Substitutions in a minibinder against adenosine 5'-phosphosulfate reductase

The target was adenosine 5'-phosphosulfate reductase from Halieaceae, an enzyme of sulfate reduction. The site comprised a loop with exposed backbone groups, the helix following it, and several charged residues nearby.

Target sequence: MSSIRQLSQVELTRLHSIASRLGDAWGALSTQEALERALCGDAFVKNPALVSSFGADSAVLLHMVSMIKPDAQVIFLDTGFHFPETLVHRNQLVEKLGLKNVRSASVDPIAEKRLDARRRLHLSNPDSCCQLRKVSVLDRHLRMNDAWISGQRRSQSMTRSSIAMVEVDEARGKLKLNPLANWSHSDIAAYKAEHALPEHPLVAKGFPSIGCQPCTSAIKDGEDQRAGRWRSQQKLECGLHNRPNIIASSEYVA

Starting minibinder, 64 residues: SIEEDYQELMRLHFEGDLEGARRLYRRLKRSKDDSPEARYLRMAAKASVAKVAYQDARRRGLIQ

Backbone model:
Amino acid sequence: MSSIRQLSQVELTRLHSIASRLGDAWGALSTQEALERALCGDAFVKNPALVSSFGADSAVLLHMVSMIKPDAQVIFLDTGFHFPETLVHRNQLVEKLGLKNVRSASVDPIAEKRLDARRRLHLSNPDSCCQLRKVSVLDRHLRMNDAWISGQRRSQSMTRSSIAMVEVDEARGKLKLNPLANWSHSDIAAYKAEHALPEHPLVAKGFPSIGCQPCTSAIKDGEDQRAGRWRSQQKLECGLHNRPNIIASSEYVA
Amino acid sequence: SIEEDYQELMRLHFEGDLEGARRLYRRLKRSKDDSPEARYLRMAAKASVAKVAYQDARRRGLIQ
């Protein structure tokens, strides 16, 4: 069932020790310096991959990666439900930034036929849809990587308010790096402006957070940036990031 | 109109209708409308055809 081997408790403890040490060491660096360490050879991060949605704010991290290591592995999870605008945006960013190793990762056609042949799973069970089209796909594509990099920021939503720059992805047995973790919305906007980065065309139409078309809607003034994601449902995150609460609630709330 | 073509593109894209997407793209390519909106729509249709063709080939076992 799982394409990734489960780590033992000893192995997980070692991985958490590594994450703590990297978090301390890289927390004293600028974002770009930390990202350079991750991409260009750290003793504990040998084969990282950037996972990108090519969404509203994705250009920031992609630009940094292109300046540091343009042949760094970038994985785009192609769910089959991305807006055509996202596909155009991806193509434009890849060309403009000179990214040389961007790969689309798509659902297994056999699994899709078995589990979502009618392409309607997003209506009846959005958690299962994300599991099929995002989570299982990423699990397969990270088999040879010891770490992955995301664009997550604490400022994006309450569900993300406790993310750290370096985390353990326990379900996958890998490090997860969030180099933009402490960036504010204004930091993102300033970076985009400074580097004249292409804007995702749906941002101007009221879509500050962009995922799959069926689970993305425009927001109203005053709403959270992610309020348009799964708007009529009890879902706030796709499950891709699979992180436990970093407050370690069992230690404080039991 | 451009808006009608955009709505058609969205429908064909999300349904995964390869032949429909190819027909729409061919029609958009033949258009003499050089407005920024028309140029953008052609780009989006081209990207859609490429993706839908790739998915179709994977489903039929022609590629990995």

All structures and shifts in binding were computed, and none was checked experimentally. Each variant was compared with the reference, the best design up to that point, and its substitutions were carried forward only if it ranked higher.

In the starting model, binder helix 1 lay along target residues F81 to E85, while helix 3 ran from target E85 and V88 past D78 to P109 and E112.

Y40->E, in binder helix 3, ranked far lower than the starting design. The tyrosine had rested against target E85 and V88, whereas the variant could not be placed on the target reliably. Glutamate probably gave poorer cover to V88 and brought an unfavorable negative charge toward E85.

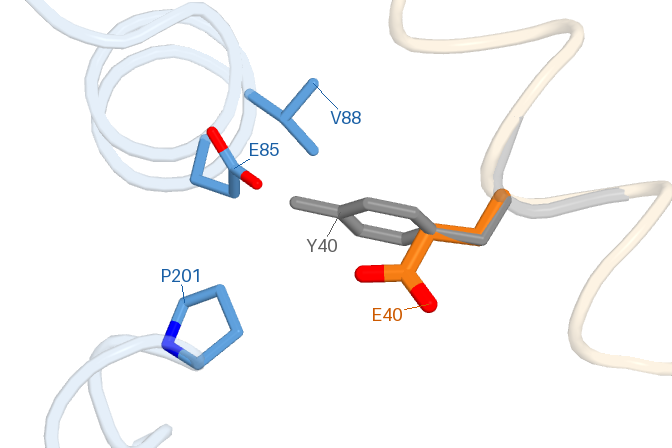
Y40->E laid onto the earlier design's pose near target E85, V88 and P201, with the old side chain in gray, the new one in orange and target residues in blue. These views use one predicted model apiece and draw its polar contacts as dashes; the discussion ignores those that don't recur across predictions.

F14->V, in helix 1, was predicted to weaken binding greatly. The phenylalanine ring had contacted target F81, H82, P84 and Q213, and its backbone had hydrogen-bonded to target R119. No dependable binding geometry emerged for the variant. Valine was presumably too short to span this surface, and its branched side chain is also less suited to a helix.

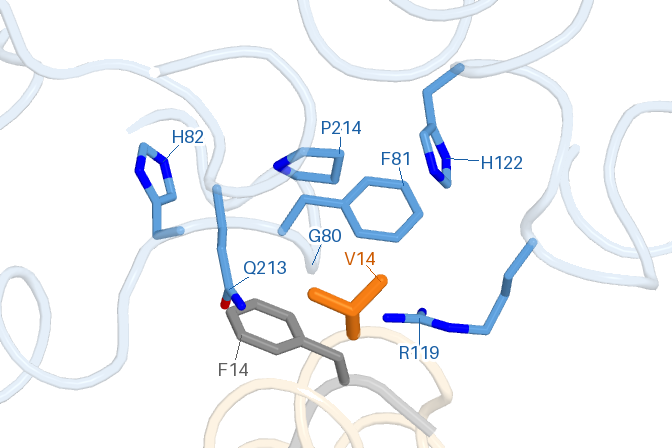
F14->V near target F81, H82, R119 and Q213.

G16->Q, in the loop after helix 1, ranked far higher and became the reference. Glycine had made no consistent contact with the target, but glutamine lay against target R119. Elsewhere, binder M10 lost its contact with target F83. The gain plausibly came from placing a neutral, polar side chain along the arginine, although replacing glycine may also have stiffened the loop.

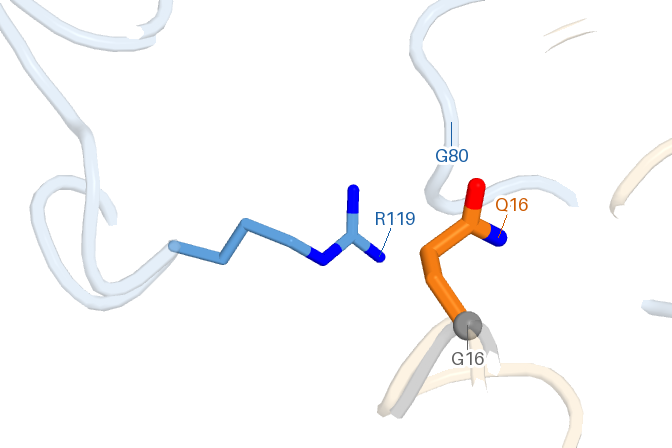
G16->Q beside target G80 and R119.

Predicted affinity was lower with R58->D, in helix 3. Arginine had hydrogen-bonded to the backbone of target V107 and leaned on P109, and aspartate kept only the proline contact. A short carboxylate cannot donate a hydrogen bond to a backbone carbonyl, which likely accounted for the decline.

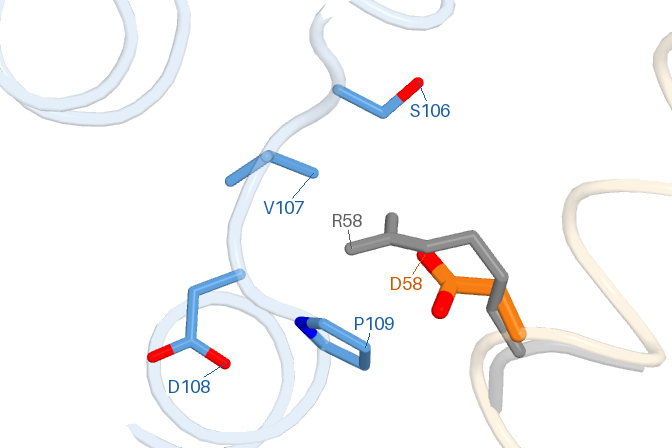
R58->D alongside target S106, V107, D108 and P109.

At the next position, R59->K left the ranking essentially unchanged. The arginine had formed a salt bridge with target E112 while sitting near the like charge of target R119, whereas lysine only grazed P109 and E112. The lost attraction may have been offset by reduced repulsion, or the salt bridge may have contributed little.

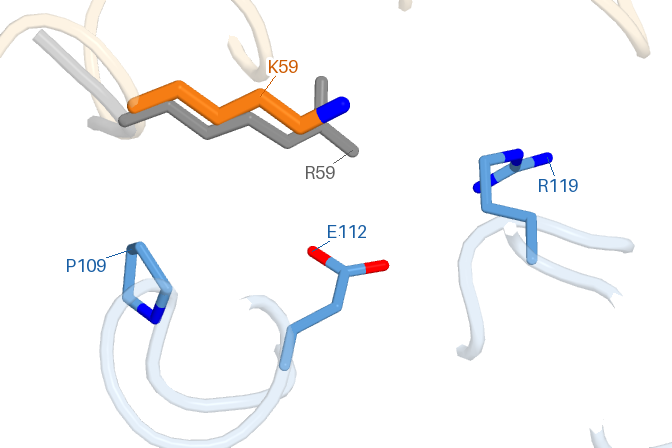
R59->K with target P109, E112 and R119.

K29->Q/K51->Y was predicted to strengthen binding, and both substitutions entered the reference. Position 29, in helix 2, had no persistent target contact with either side chain. In helix 3, K51 had lain against target D78 and L87 and formed a salt bridge with D78. Tyrosine preserved the packing and hydrogen-bonded to D78 and the backbone of target G80. Binder Q55 also gained a hydrogen bond to D78, and binder R58 met target S106. The contacts changed around position 51, but the effects of the two substitutions were not separated.

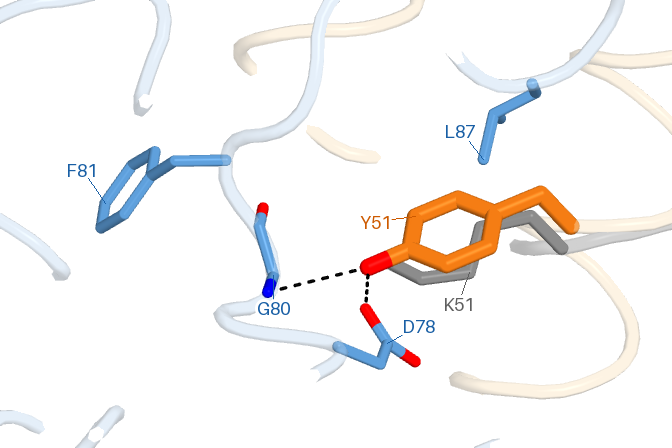
K51->Y among target D78, G80, F81 and L87.

Y51->K/Q55->Y ranked about level with the reference and was not retained. Lysine restored the salt bridge with target D78 in place of the tyrosine's hydrogen bonds. One helical turn away, the new Y55 packed against target D78 and G80, hydrogen-bonding to D78 and the G80 backbone. Binder Q16 also bonded to that backbone. Tyrosine at 55 may therefore have taken over the interactions given up at 51.

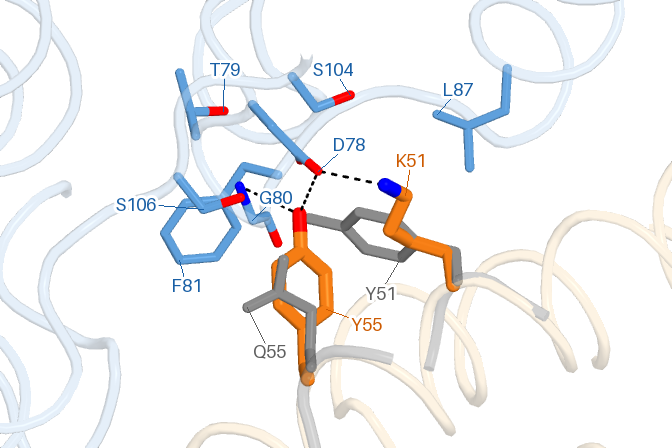
Y51->K/Q55->Y near target D78, G80, L87 and S106.

With M10->P, in helix 1, predicted affinity was much lower. Methionine had rested on target P84. Proline lost that contact, binder Y6 lost its hydrogen bond and packing with target E85, and binder R58 parted from target S106. A new backbone hydrogen bond from P10 to target Q213 and a contact between binder Y40 and target P201 did not compensate. Proline lacks the amide hydrogen that helical bonding requires, so it probably distorted helix 1.

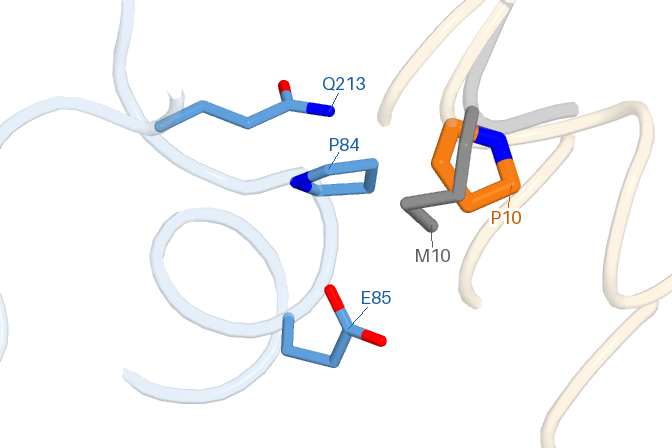
M10->P beside target P84, E85 and Q213.

F14->H/M43->W ranked far lower. In the reference, binder F14 contacted target F81, Q213 and P214. Histidine kept F81, P214 and the backbone bond to R119, and exchanged Q213 for packing and a hydrogen bond with target H122. In helix 3, M43 had touched target V88, and tryptophan spread onto E85 and P201 as well. Neighboring binder Y40 left V88, gaining a hydrogen bond to E85 and contact with P201. The bulky indole may have crowded Y40, although this variant alone could not assign the loss to either substitution.

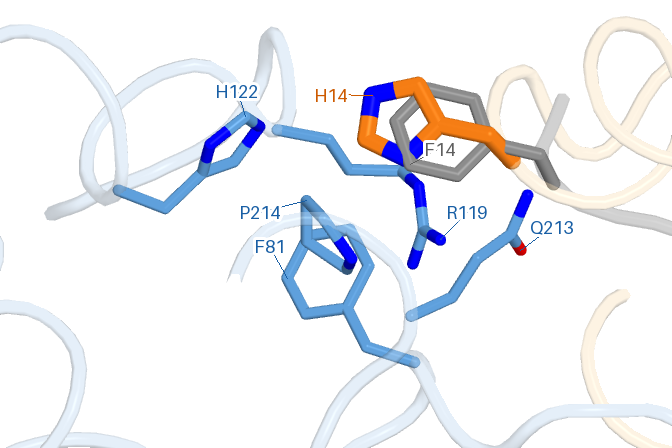
F14->H with target F81, R119, H122, Q213 and P214.

Q55->H, in helix 3, ranked higher and was adopted as the reference. Histidine hydrogen-bonded to target D78, as glutamine had. The differences lay nearby, where binder Y51 gained hydrogen bonds to the backbone of target F81 and H82, and binder Y54 bonded to target S106. The less flexible imidazole may have seated this part of the helix more favorably against the target loop.

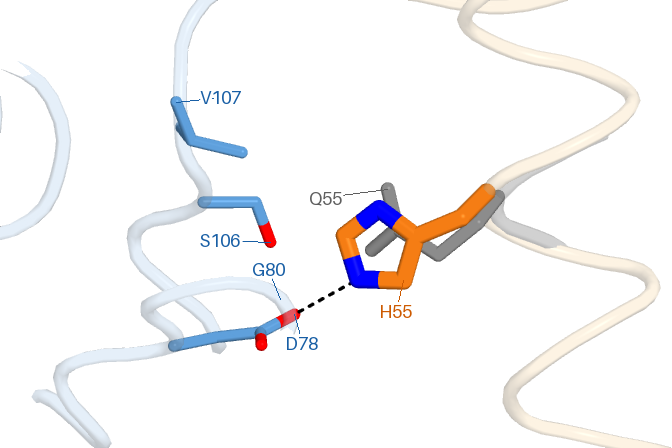
Q55->H near target D78, G80, S106 and V107.

H55->Q/R59->E was predicted to weaken binding sharply. Glutamine still bonded to target D78, but binder Y51 lost its bonds to the target F81 and H82 backbone. Glutamate at 59 gave up the salt bridge with target E112 and only brushed P109. Binder F14 shifted from target P214 to H82 and P84, and binder Y40 reached target P201. Undoing the histidine gain probably explained part of the drop, and an acidic residue near E112 may have added to it.

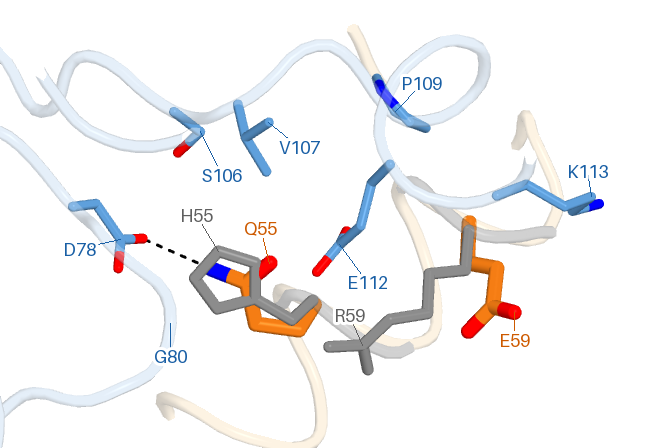
H55->Q/R59->E alongside target D78, S106, P109 and E112.

A44->L, in helix 3, made no appreciable difference to predicted affinity. Alanine had scarcely reached target P84 and V88, whereas leucine packed against both and against E85. However, binder Y40 lost its contacts with E85 and V88, suggesting that one side chain had simply replaced another on the same patch.

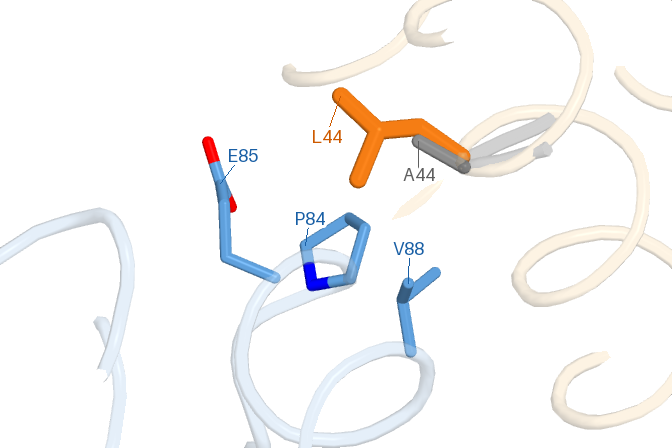
A44->L facing target P84, E85 and V88.

Y51->E ranked about the same as the reference. Tyrosine had contacted target D78, G80 and L87, with hydrogen bonds to D78 and the backbone from G80 to H82. Glutamate kept only the L87 packing and placed a negative charge near D78, while binder H55 gained contact with G80. These contacts did not explain the tolerance, which suggested that the tyrosine's hydrogen bonds were dispensable in this background.

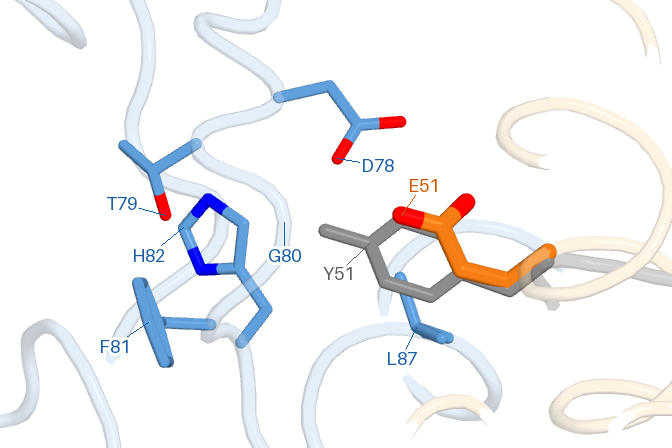
Y51->E among target D78, G80, F81, H82 and L87.

F14->H on its own left predicted affinity roughly unchanged. Histidine retained the contact with target F81 and the backbone bond to R119, but lost Q213 and P214. Given the valine result, a flat ring against F81 appeared to be the important feature. This also pointed to M43->W as the likelier cause of the earlier paired loss, though the reference had since acquired H55.

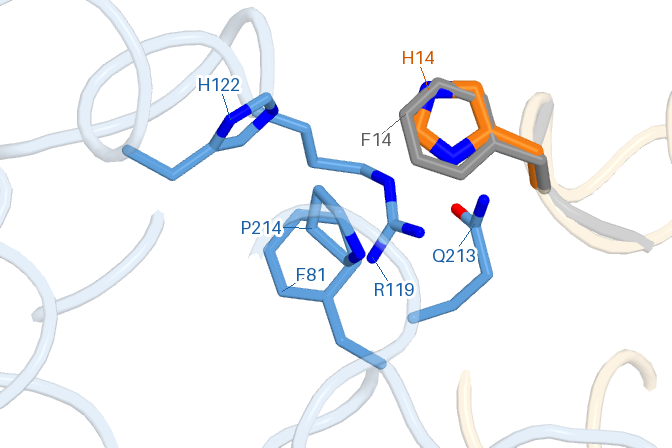
F14->H near target F81, R119, H122, Q213 and P214.

F14->Y/Q16->Y ranked neither clearly higher nor lower. Binder Y14 kept target F81, P214 and the backbone bond to R119, trading Q213 for packing and a hydrogen bond with H122. Binder Y16 lay along R119 as glutamine had, and added hydrogen bonds to it and to the target G80 backbone. The backbone of binder M10 bonded to target Q213, while binder R58 lost target S106. The added hydrogen bonds may have only repaid the cost of removing water from these polar groups.

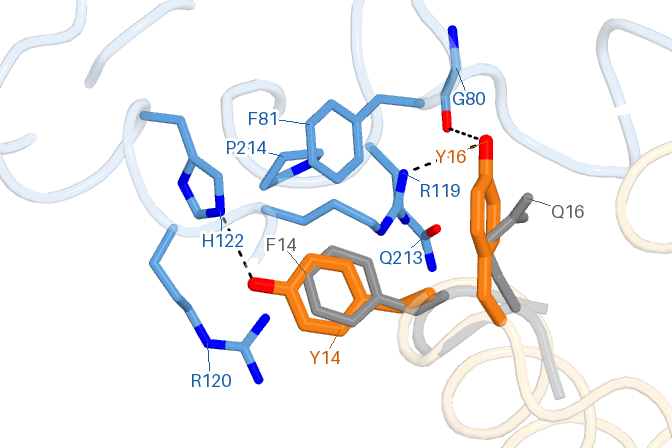
F14->Y/Q16->Y with target G80, F81, R119, H122 and P214.

For Y40->F, predicted affinity was similar to that of the reference. Phenylalanine preserved the packing against target E85 and V88 and also touched P201. Together with the glutamate result, this suggested that the ring mattered here and the hydroxyl did not.

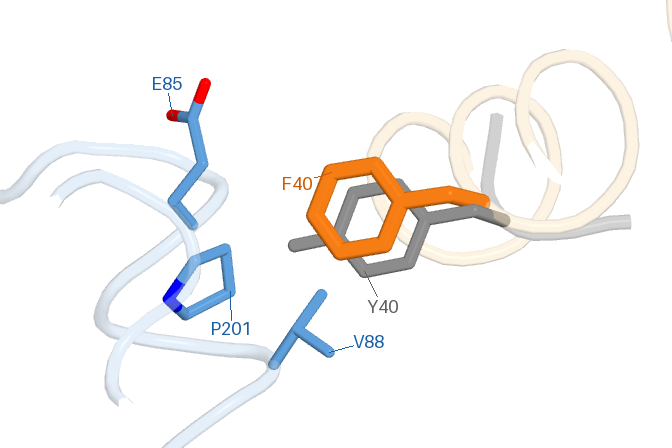
Y40->F beside target E85, V88 and P201.

The best design overall carried G16->Q/K29->Q/K51->Y/Q55->H. It ranked far higher than the starting design, and its interface was modelled with confidence.

Final sequence: SIEEDYQELMRLHFEQDLEGARRLYRRLQRSKDDSPEARYLRMAAKASVAYVAYHDARRRGLIQ

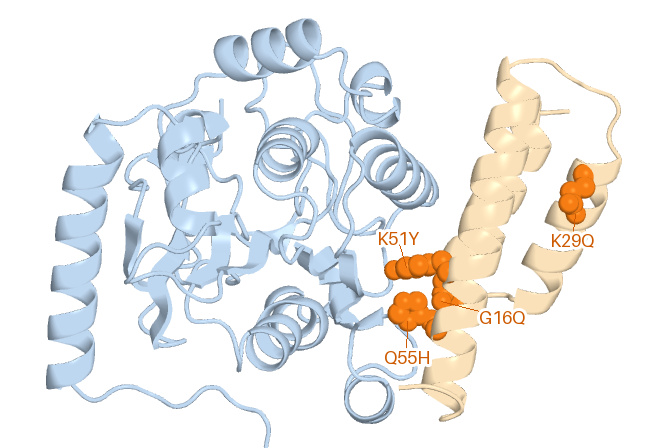
The final complex, with the target in pale blue, the binder in pale orange and the side chains that differ from the start as orange spheres.

Taken together, the predictions favored rings at binder position 14, against target F81, and position 40, against target E85 and V88. Phenylalanine, histidine or, in a paired variant, tyrosine served at 14, and tyrosine or phenylalanine at 40. They also favored a side chain at 16 able to lie along target R119, histidine at 55 facing target D78, and arginine at 58 reaching the target V107 backbone. Position 51 was more permissive than its contacts implied, and position 59 accepted either arginine or lysine.

The predictions disfavored valine at binder position 14, glycine at 16, acidic residues at 40 or 58, and proline at 10 within helix 1. Tryptophan at 43 and glutamate at 59 were also suspect, although each appeared only with another substitution. Extra bulk or hydrogen bonds on surfaces already covered did not reliably raise predicted affinity.